The target is an ImmA/IrrE family metallo-endopeptidase from a Peptococcaceae bacterium. Its binding site is a patch of strands and adjoining loops, where aromatic and aliphatic side chains lie among polar and charged ones. The binder is a 63-residue miniprotein that meets this patch with two helices.

Target sequence: MIQLHWAINRAFEVLEKYDLWDTYVGLRQLRMICDNQDVYYTTFPFRGRIRERYVRTSDDIKVLTVDRRALGDTAMHKHLIAHGLGHHFLHQGNHCHLHTLYLDKQEIEAEQFAAVLLVPPGVLRSEDSWTPKKIALRCRVPTNVAARRFRIMERVGM

Starting binder sequence: SLLLTFKFFVKALKELKAATEKGIKAAKGAGDKKETKRLEDDLANIEEQIEIVKELIKEEEAQ

In silico complex, binder last:
């Protein structure tokens, strides 16, 4: 069973905690959240389709690594950090996880979290009409993130 | 520092490797071929990442 509102509500809580409800969420804001949450951030030369890892050790050391290729693409860079923060805020447990049958659902939840974190409700309230393209340009997020955020706004009204 | 963060990352990856290996044994025992394949693919990626981070650590230490 997919919990469509849980990840969205968690992102709202994070936006309120860091006073980001009606502001542009850029790399500086995302890095500030990492610092406040004691998440060590670095880049790494990933290969293949994995472009980021969020990992937590058994003694609670948290590391978020982002593909070095994303450094030249602000939208993708922000998306990767926000996705990793989704796992940080939503998916408790140590890095030595027991596997789960619902790993794909956890990725969906992290994507919903990231879309809301990167496109706060107060920003969407500032105008009367949005399209996914307008969201992507205004908030500097990938097209698929903007499309997801647009669908969330239609579904939940914010 | 960069070196400290790389050392933390390799520590985290080694713990993830061990957990993934346990997960593979469990998935095989349950006959879950789809989960077994996913975990084996992830394990291969984790092992590659460990070797890359070890090289990055050596480079940082050597200056």
């Amino acid at each position: 069973m997919i919990q469509l509102h849980w990840a969205i509500n968690r992102a709202f809580e994070v936006l309120e905690k860091y006073d980001l409800w009606d502001t542009y969420v850029g790399l500086r804001q995302l890095r500030m959240i990492c610092d406040n949450q004691d998440v060590y951030y670095t880049t790494f030369p990933f290969r293949g389709r994995i472009r980021e890892r969020y990992v937590r050790t058994s003694d609670d050391i948290k590391v978020l690594t982002v593909d070095r290729r994303a450094l030249g693409d602000t939208a993708m860079h922000k998306h990767l950090i926000a996705h990793g923060l989704g796992h940080h805020f939503l998916h408790q447990g140590n890095h030595c996880h027991l596997h789960t049958l619902y790993l794909d659902k956890q990725e969906i939840e992290a994507e919903q979290f990231a879309a809301v974190l990167l496109v706060p409700p107060g920003v969407l309230r500032s105008e009367d009409s949005w399209t996914p393209k307008k969201i992507a340009l205004r908030c500097r997020v990938p097209t698929n993130v903007a499309a997801r955020r647009f669908r969330i706004m239609e579904r939940v009204g914010m | 520092s960069l070196l400290l963060t790389f050392k933390f990352f390799v520590k985290a990856l080694k713990e993830l490797k061990a957990a993934t290996e346990k997960g593979i044994k469990a998935a095989k025992g349950a006959g879950d071929k789809k989960e077994t394949k996913r975990l084996e693919d992830d394990l291969a990626n984790i092992e590659e990442q460990i070797e890359i981070v070890k090289e990055l650590i050596k480079e940082e230490e050597a200056q």

Nothing here is measured; every structure and effect is a prediction.

Initially, helix 1 of the binder lies across the target's strands, with its Phe9 against target Phe44, Val55, Val63 and Thr65. Helix 2 covers target Phe44, Pro45 and Phe46, near Arg47 and Arg53. Each candidate edits the binder and is compared with the working design, the best one so far.

## Candidate 1

Our model estimates that Thr5 to Val boosts binding. In helix 1, threonine rests against target Thr42, while valine keeps that contact and adds target Tyr40. Replacing a hydroxyl with a methyl group probably suits the neighboring aromatic ring. Val5 enters the working design.

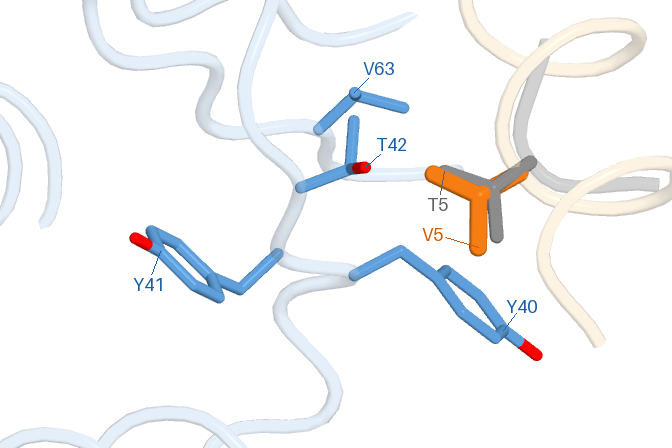
Thr5 to Val beside target Tyr40 and Thr42, with the old side chain gray, the new one orange and target residues blue. In every panel, a dashed line is a polar contact in that particular model; the description keeps to bonds found in a majority of the models.

## Candidate 2

For Thr20 to Leu, Gln49 to Asp, Ile52 to Ala and Val53 to Ala together, the takeaway is that predicted binding deteriorates. Leu20 reaches target Leu101, and Asp49 turns a hydrogen bond with target Arg53 into a salt bridge. However, Ala52 gives up the contacts isoleucine makes with target Pro45 and Arg47, retaining only Phe44, which the binder's Ala53 also still touches. Thinner packing on helix 2 may outweigh the gains, though no edit is isolated. None is kept.

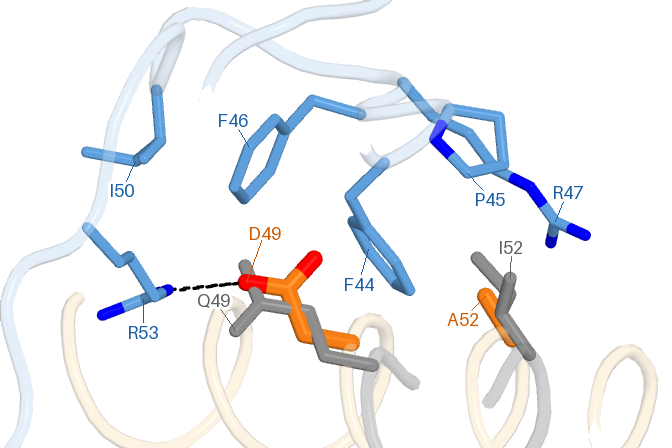
Gln49 to Asp and Ile52 to Ala near target Phe44, Pro45, Arg47 and Arg53.

## Candidate 3

Modelled binding with Glu15 to Thr worsens sharply. The glutamate, in helix 1, lies against target Thr57 and hydrogen-bonds to the side chain and backbone of target Ser58. The threonine variant cannot be placed reliably on the target, possibly because the shorter side chain fails to reach that loop. Glu15 stays, despite sitting near the like charge of target Asp59.

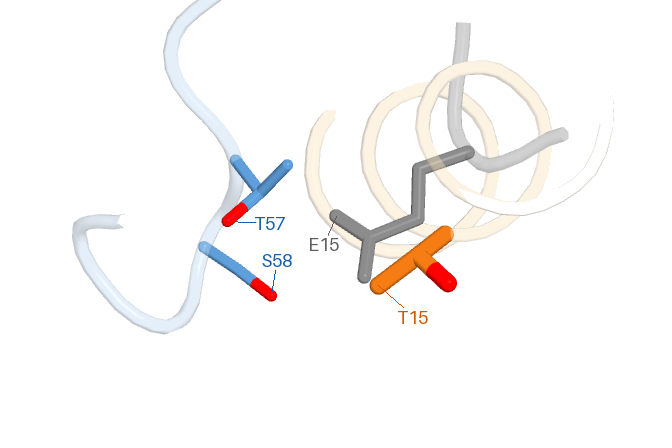
Glu15 to Thr beside target Thr57 and Ser58.

## Candidate 4

Our model estimates that Phe8 to Tyr leaves binding essentially unchanged. Either ring sits against target Tyr40 and Ile61 from helix 1, and the added hydroxyl finds no evident partner. The working design keeps phenylalanine.

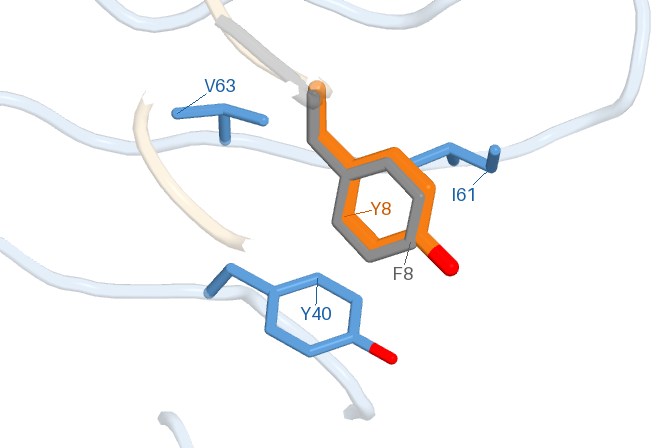
Phe8 to Tyr beside target Tyr40, Ile61 and Val63.

## Candidate 5

With Gln49 to Glu, the takeaway is that predicted binding improves. This helix 2 position still lies against target Phe44 and Phe46, but its hydrogen bond to target Arg53 becomes a salt bridge. The binder's Leu16 also settles against that arginine. Glutamate likely helps by adding a complementary charge while keeping glutamine's length, and it is carried forward.

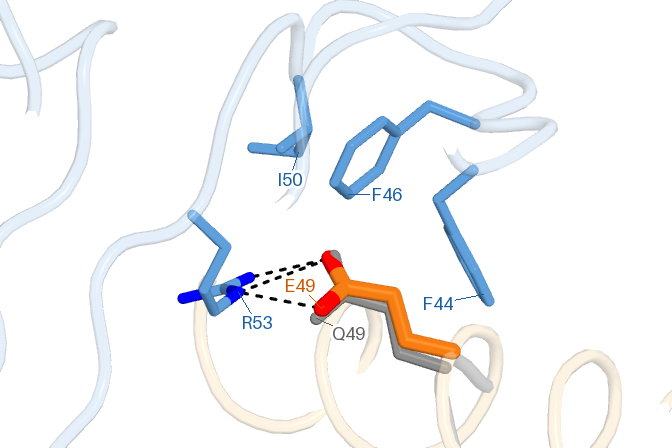
Gln49 to Glu among target Phe44, Phe46 and Arg53.

## Candidate 6

Modelled binding with Phe8 to Val, Glu15 to Arg, Arg38 to Ile and Val53 to Thr is far weaker. No dependable complex emerges, so the new contacts are unknown. The edits shrink the side chain facing target Tyr40 and Ile61, remove the glutamate bonded to target Ser58 and put a hydroxyl by target Phe44; the binder's Arg38 has no stable partner to lose. Losing Glu15 is a plausible cause given candidate 3, but the effects cannot be separated. The set is discarded.

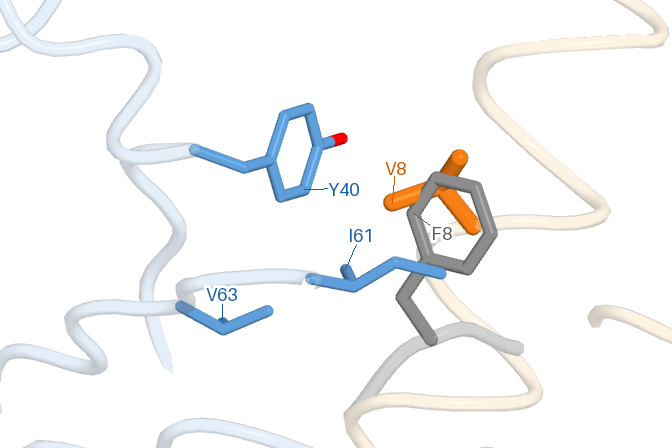
Phe8 to Val near target Tyr40, Ile61 and Val63.

## Candidate 7

By our model's estimate, Leu2 to Lys makes little difference to binding. Both side chains only graze target Thr42 from the start of helix 1. The binder's Phe6 gains contact with that threonine, to no apparent benefit. Leu2 remains.

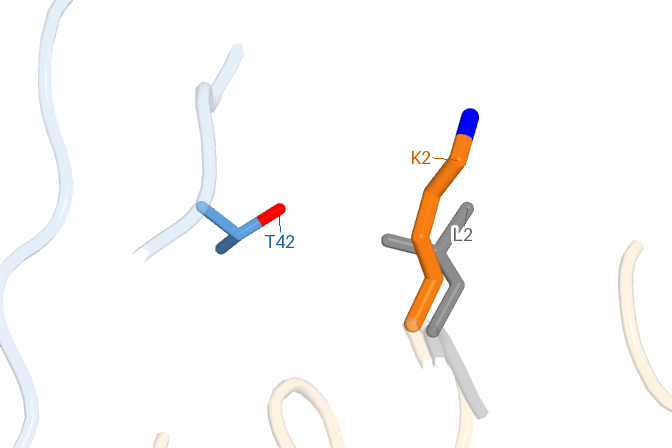
Leu2 to Lys next to target Thr42.

## Candidate 8

Taking Phe6 to Tyr, Phe8 to Leu, Glu35 to Tyr and Val53 to Ala together, the upshot is that predicted binding improves. Where Phe6 only brushes the target, Tyr6 hydrogen-bonds to its Arg68. Leu8 preserves the packing on target Tyr40 and Ile61, and Ala53 still meets target Phe44.

The most extensive change is in helix 2, where Glu35 has no lasting contact. Tyr35 hydrogen-bonds to the backbone of target His97, Leu98 and His99, and lies against Leu98, His99 and Thr100. Elsewhere, binder Arg38 gains a salt bridge to target Asp104, and binder Leu13 meets target Arg53. The broader interface probably explains the gain, although no single edit can be credited. All four join the working design.

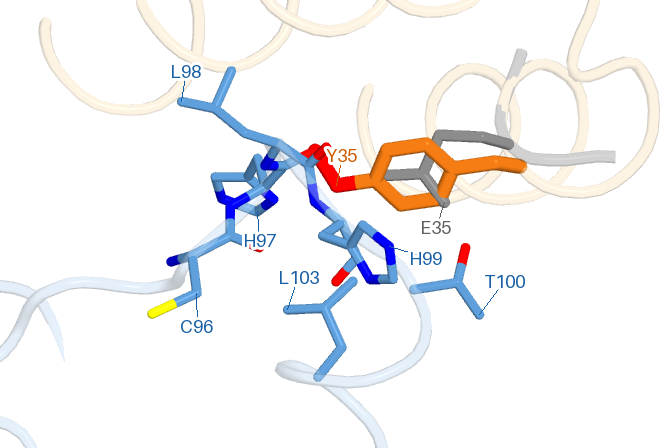
Glu35 to Tyr beside target His97, Leu98, His99 and Thr100.

## Candidate 9

Expected binding with Glu48 to Asp holds. Glutamate in this helix 2 position scarcely reaches target Arg47, whereas aspartate forms a salt bridge with it, as does the binder's Glu51. Meanwhile, binder Leu16 loses contact with target His97. That loss may offset the new pairs, or exposed salt bridges may simply add little. The edit is not adopted.

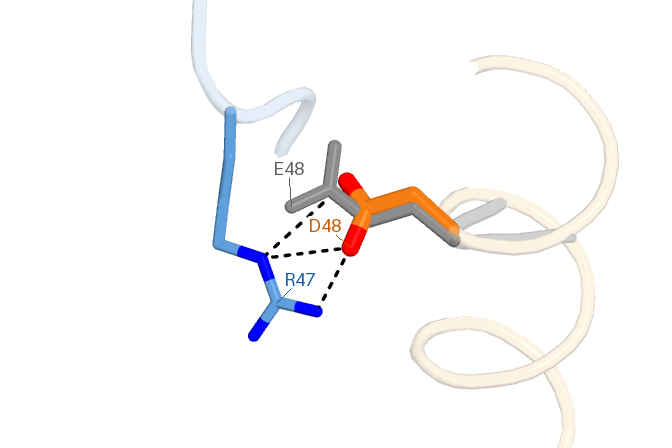
Glu48 to Asp beside target Arg47.

## Candidate 10

Our model estimates that Leu4 to Met, Leu16 to Val, Glu48 to Lys and Glu49 to Arg together greatly diminish binding. Met4 makes fuller contact with target Tyr40, but Val16 no longer packs against target Arg53 and His97, and Lys48 finds no partner. Arg49 still lies on target Phe44 and Phe46, yet now places a positive charge beside target Arg53. Binder Leu13, Tyr35 and Asn45 also lose contacts. Repulsion and looser packing probably both contribute, and the working design is unchanged.

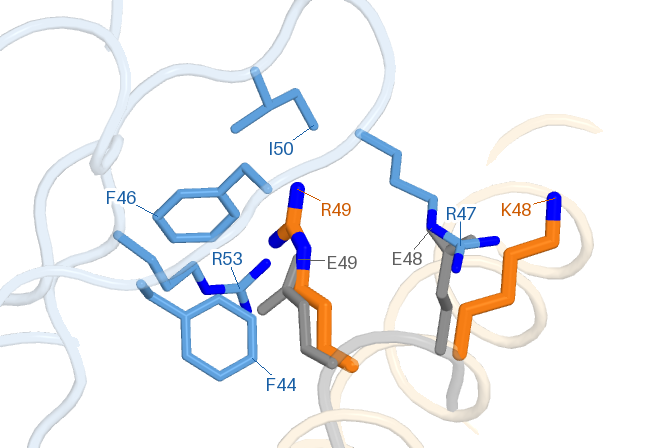
Glu49 to Arg and Glu48 to Lys near target Phe44, Phe46, Arg47 and Arg53.

## Candidate 11

For Leu8 to Pro, Leu13 to Ala, Ile52 to Gly and Leu56 to Met, the takeaway is a steep fall in predicted binding. The binder's position on the target becomes uncertain. The original side chains cover target Tyr40 and Ile61 (from Leu8), Arg53 (from Leu13), and Phe44 and Pro45 (from Ile52 and Leu56). Proline and glycine also tend to destabilize helices, so both fold and packing may suffer. The edits are dropped.

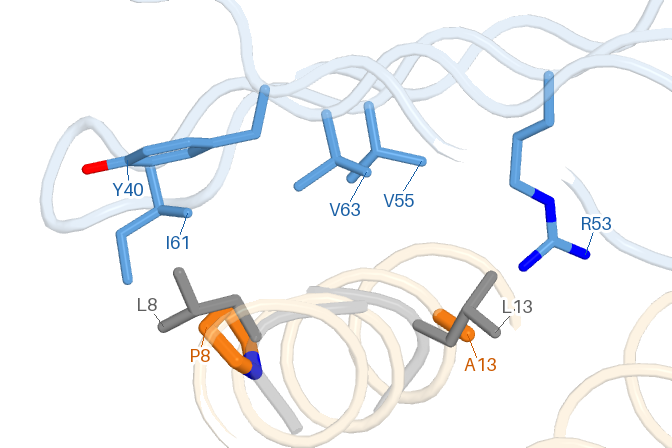
Leu8 to Pro and Leu13 to Ala near target Tyr40, Arg53 and Ile61.

## Candidate 12

Computed binding with Asp42 to Glu stays about level. In the working design, this helix 2 aspartate has no persistent contact, and the longer glutamate reaches target Arg53 to form a salt bridge. Because binder Glu49 already pairs with that arginine, another acid may add little. Asp42 is retained.

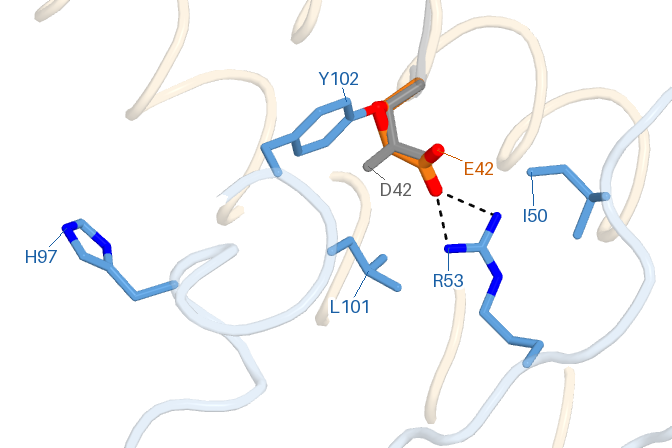
Asp42 to Glu near target Ile50, Arg53 and His97.

## Candidate 13

Our model estimates that combining Ala12 to Tyr, Glu48 to Asp, Glu49 to Gln and Leu56 to Phe weakens binding substantially. It finds no trustworthy arrangement of the complex. Asp48 alone is neutral in candidate 9, while Gln49 undoes the charge pairing with target Arg53. Bulky rings may also crowd target Val55, which Ala12 touches, and target Phe44 and Pro45, which Leu56 covers. These causes remain unresolved, and nothing is carried forward.

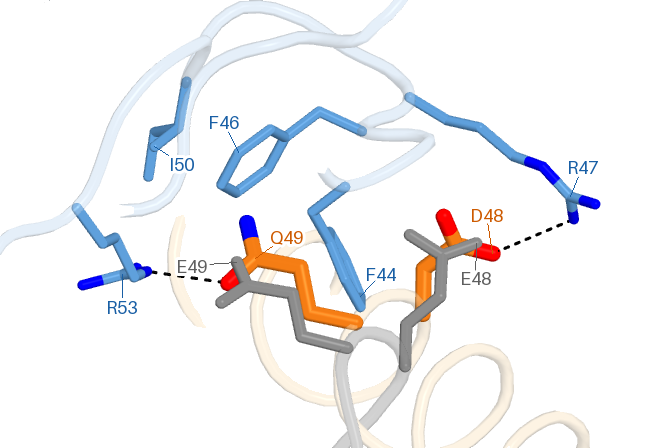
Glu49 to Gln and Glu48 to Asp near target Phe44, Phe46, Arg47 and Arg53.

## Candidate 14

The takeaway for Tyr35 to Thr is that predicted binding holds steady. Tyrosine's contacts along the target's His97 to His99 loop give way to hydrogen bonds with the backbone and side chain of target Thr100. Binder Asp32 gains a hydrogen bond to target His99, while binder Leu16 leaves target His97. One polar network appears to substitute for another, so the ring seems dispensable. Tyr35 nevertheless stays.

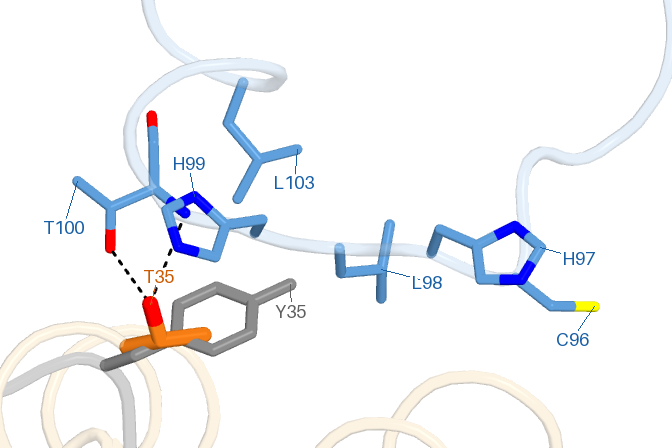
Tyr35 to Thr beside target His97, Leu98, His99 and Thr100.

## Candidate 15

Expected binding with Asp42 to Asn is much the same. Neither residue engages the target consistently, and binder Leu16 loses its contact with target His97 at no clear cost. Together with candidate 12, this suggests a tolerant position. The edit is not kept.

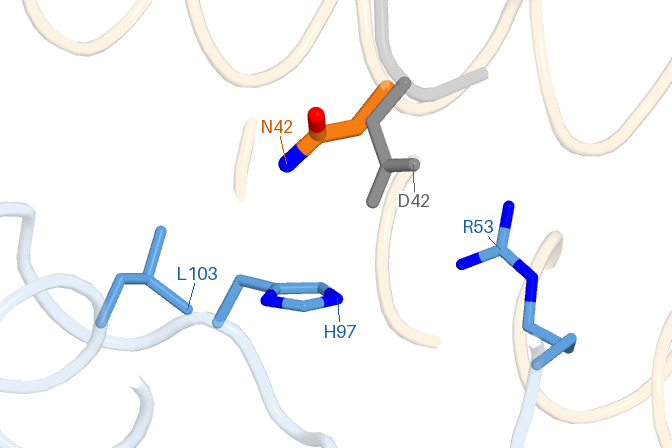
Asp42 to Asn near target Arg53, His97 and Leu103.

## Candidate 16

Our model estimates that Leu13 to Phe, Arg38 to Glu, Glu49 to Arg and Leu56 to Val together sharply reduce binding. The variant has no reliable bound position. Both charge reversals break salt bridges and could introduce repulsion, Glu38 with target Asp104 and Arg49 with target Arg53. Phe13 adds bulk by that arginine, and Val56 shortens the side chain covering target Phe44 and Pro45. Individual contributions are unknown, and the set is rejected.

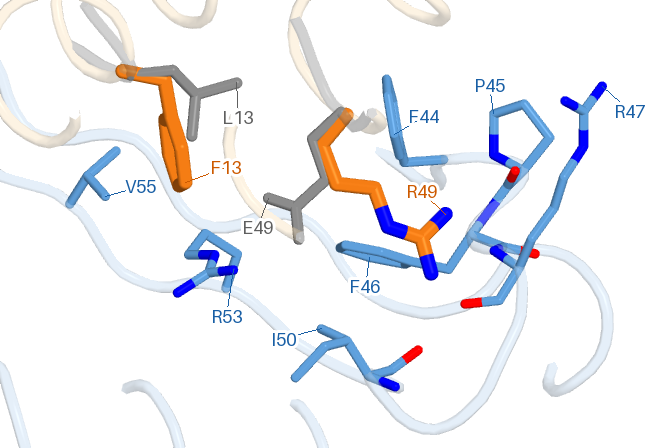
Glu49 to Arg and Leu13 to Phe, laid onto the working design's pose, near target Phe44, Phe46, Arg53 and Val55.

## What the predictions favor

Candidate 8 is the best design overall, with a confidently modelled interface and predicted binding far better than the start. It carries Thr5 to Val, Phe6 to Tyr, Phe8 to Leu, Glu35 to Tyr, Gln49 to Glu and Val53 to Ala.

Final binder sequence: SLLLVYKLFVKALKELKAATEKGIKAAKGAGDKKYTKRLEDDLANIEEEIEIAKELIKEEEAQ

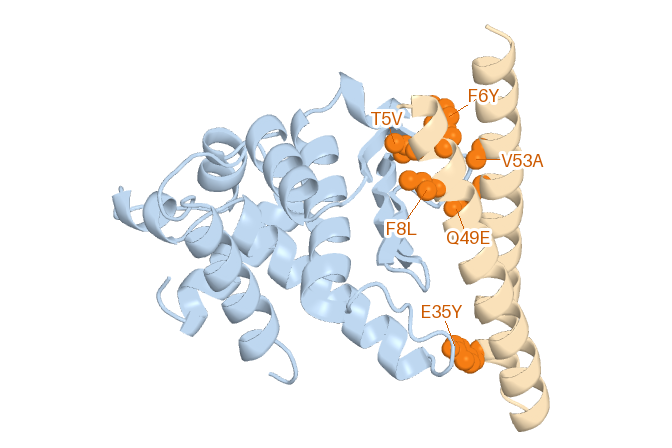
The final complex, with the target pale blue, the binder pale orange and side chains that differ from the start as orange spheres.

The predictions favor nonpolar cover over the target's strands. Binder Val5 and a leucine or aromatic ring at position 8 meet target Tyr40, while the unedited Phe9 and small Ala12 lie over target Val55. From helix 2, Ile52 and Leu56 cover target Phe44 and Pro45, and alanine suffices at binder position 53.

The best-supported polar choices are binder Glu15, bonded to target Ser58, and binder Glu49, paired with target Arg53. Tyr6 facing target Arg68 and Arg38 facing target Asp104 fit the model but are not tested alone. At binder position 35, tyrosine or threonine can supply hydrogen bonds around target His99 and Thr100. Extra salt bridges from binder positions 42 and 48 bring no predicted gain.

The clearest change to avoid is shortening Glu15 to threonine. Combined edits also argue, less directly, against positive charge at binder position 49, acid at 38, bulk at 12, trimmed side chains at 16 and 52, and proline or glycine within the helices.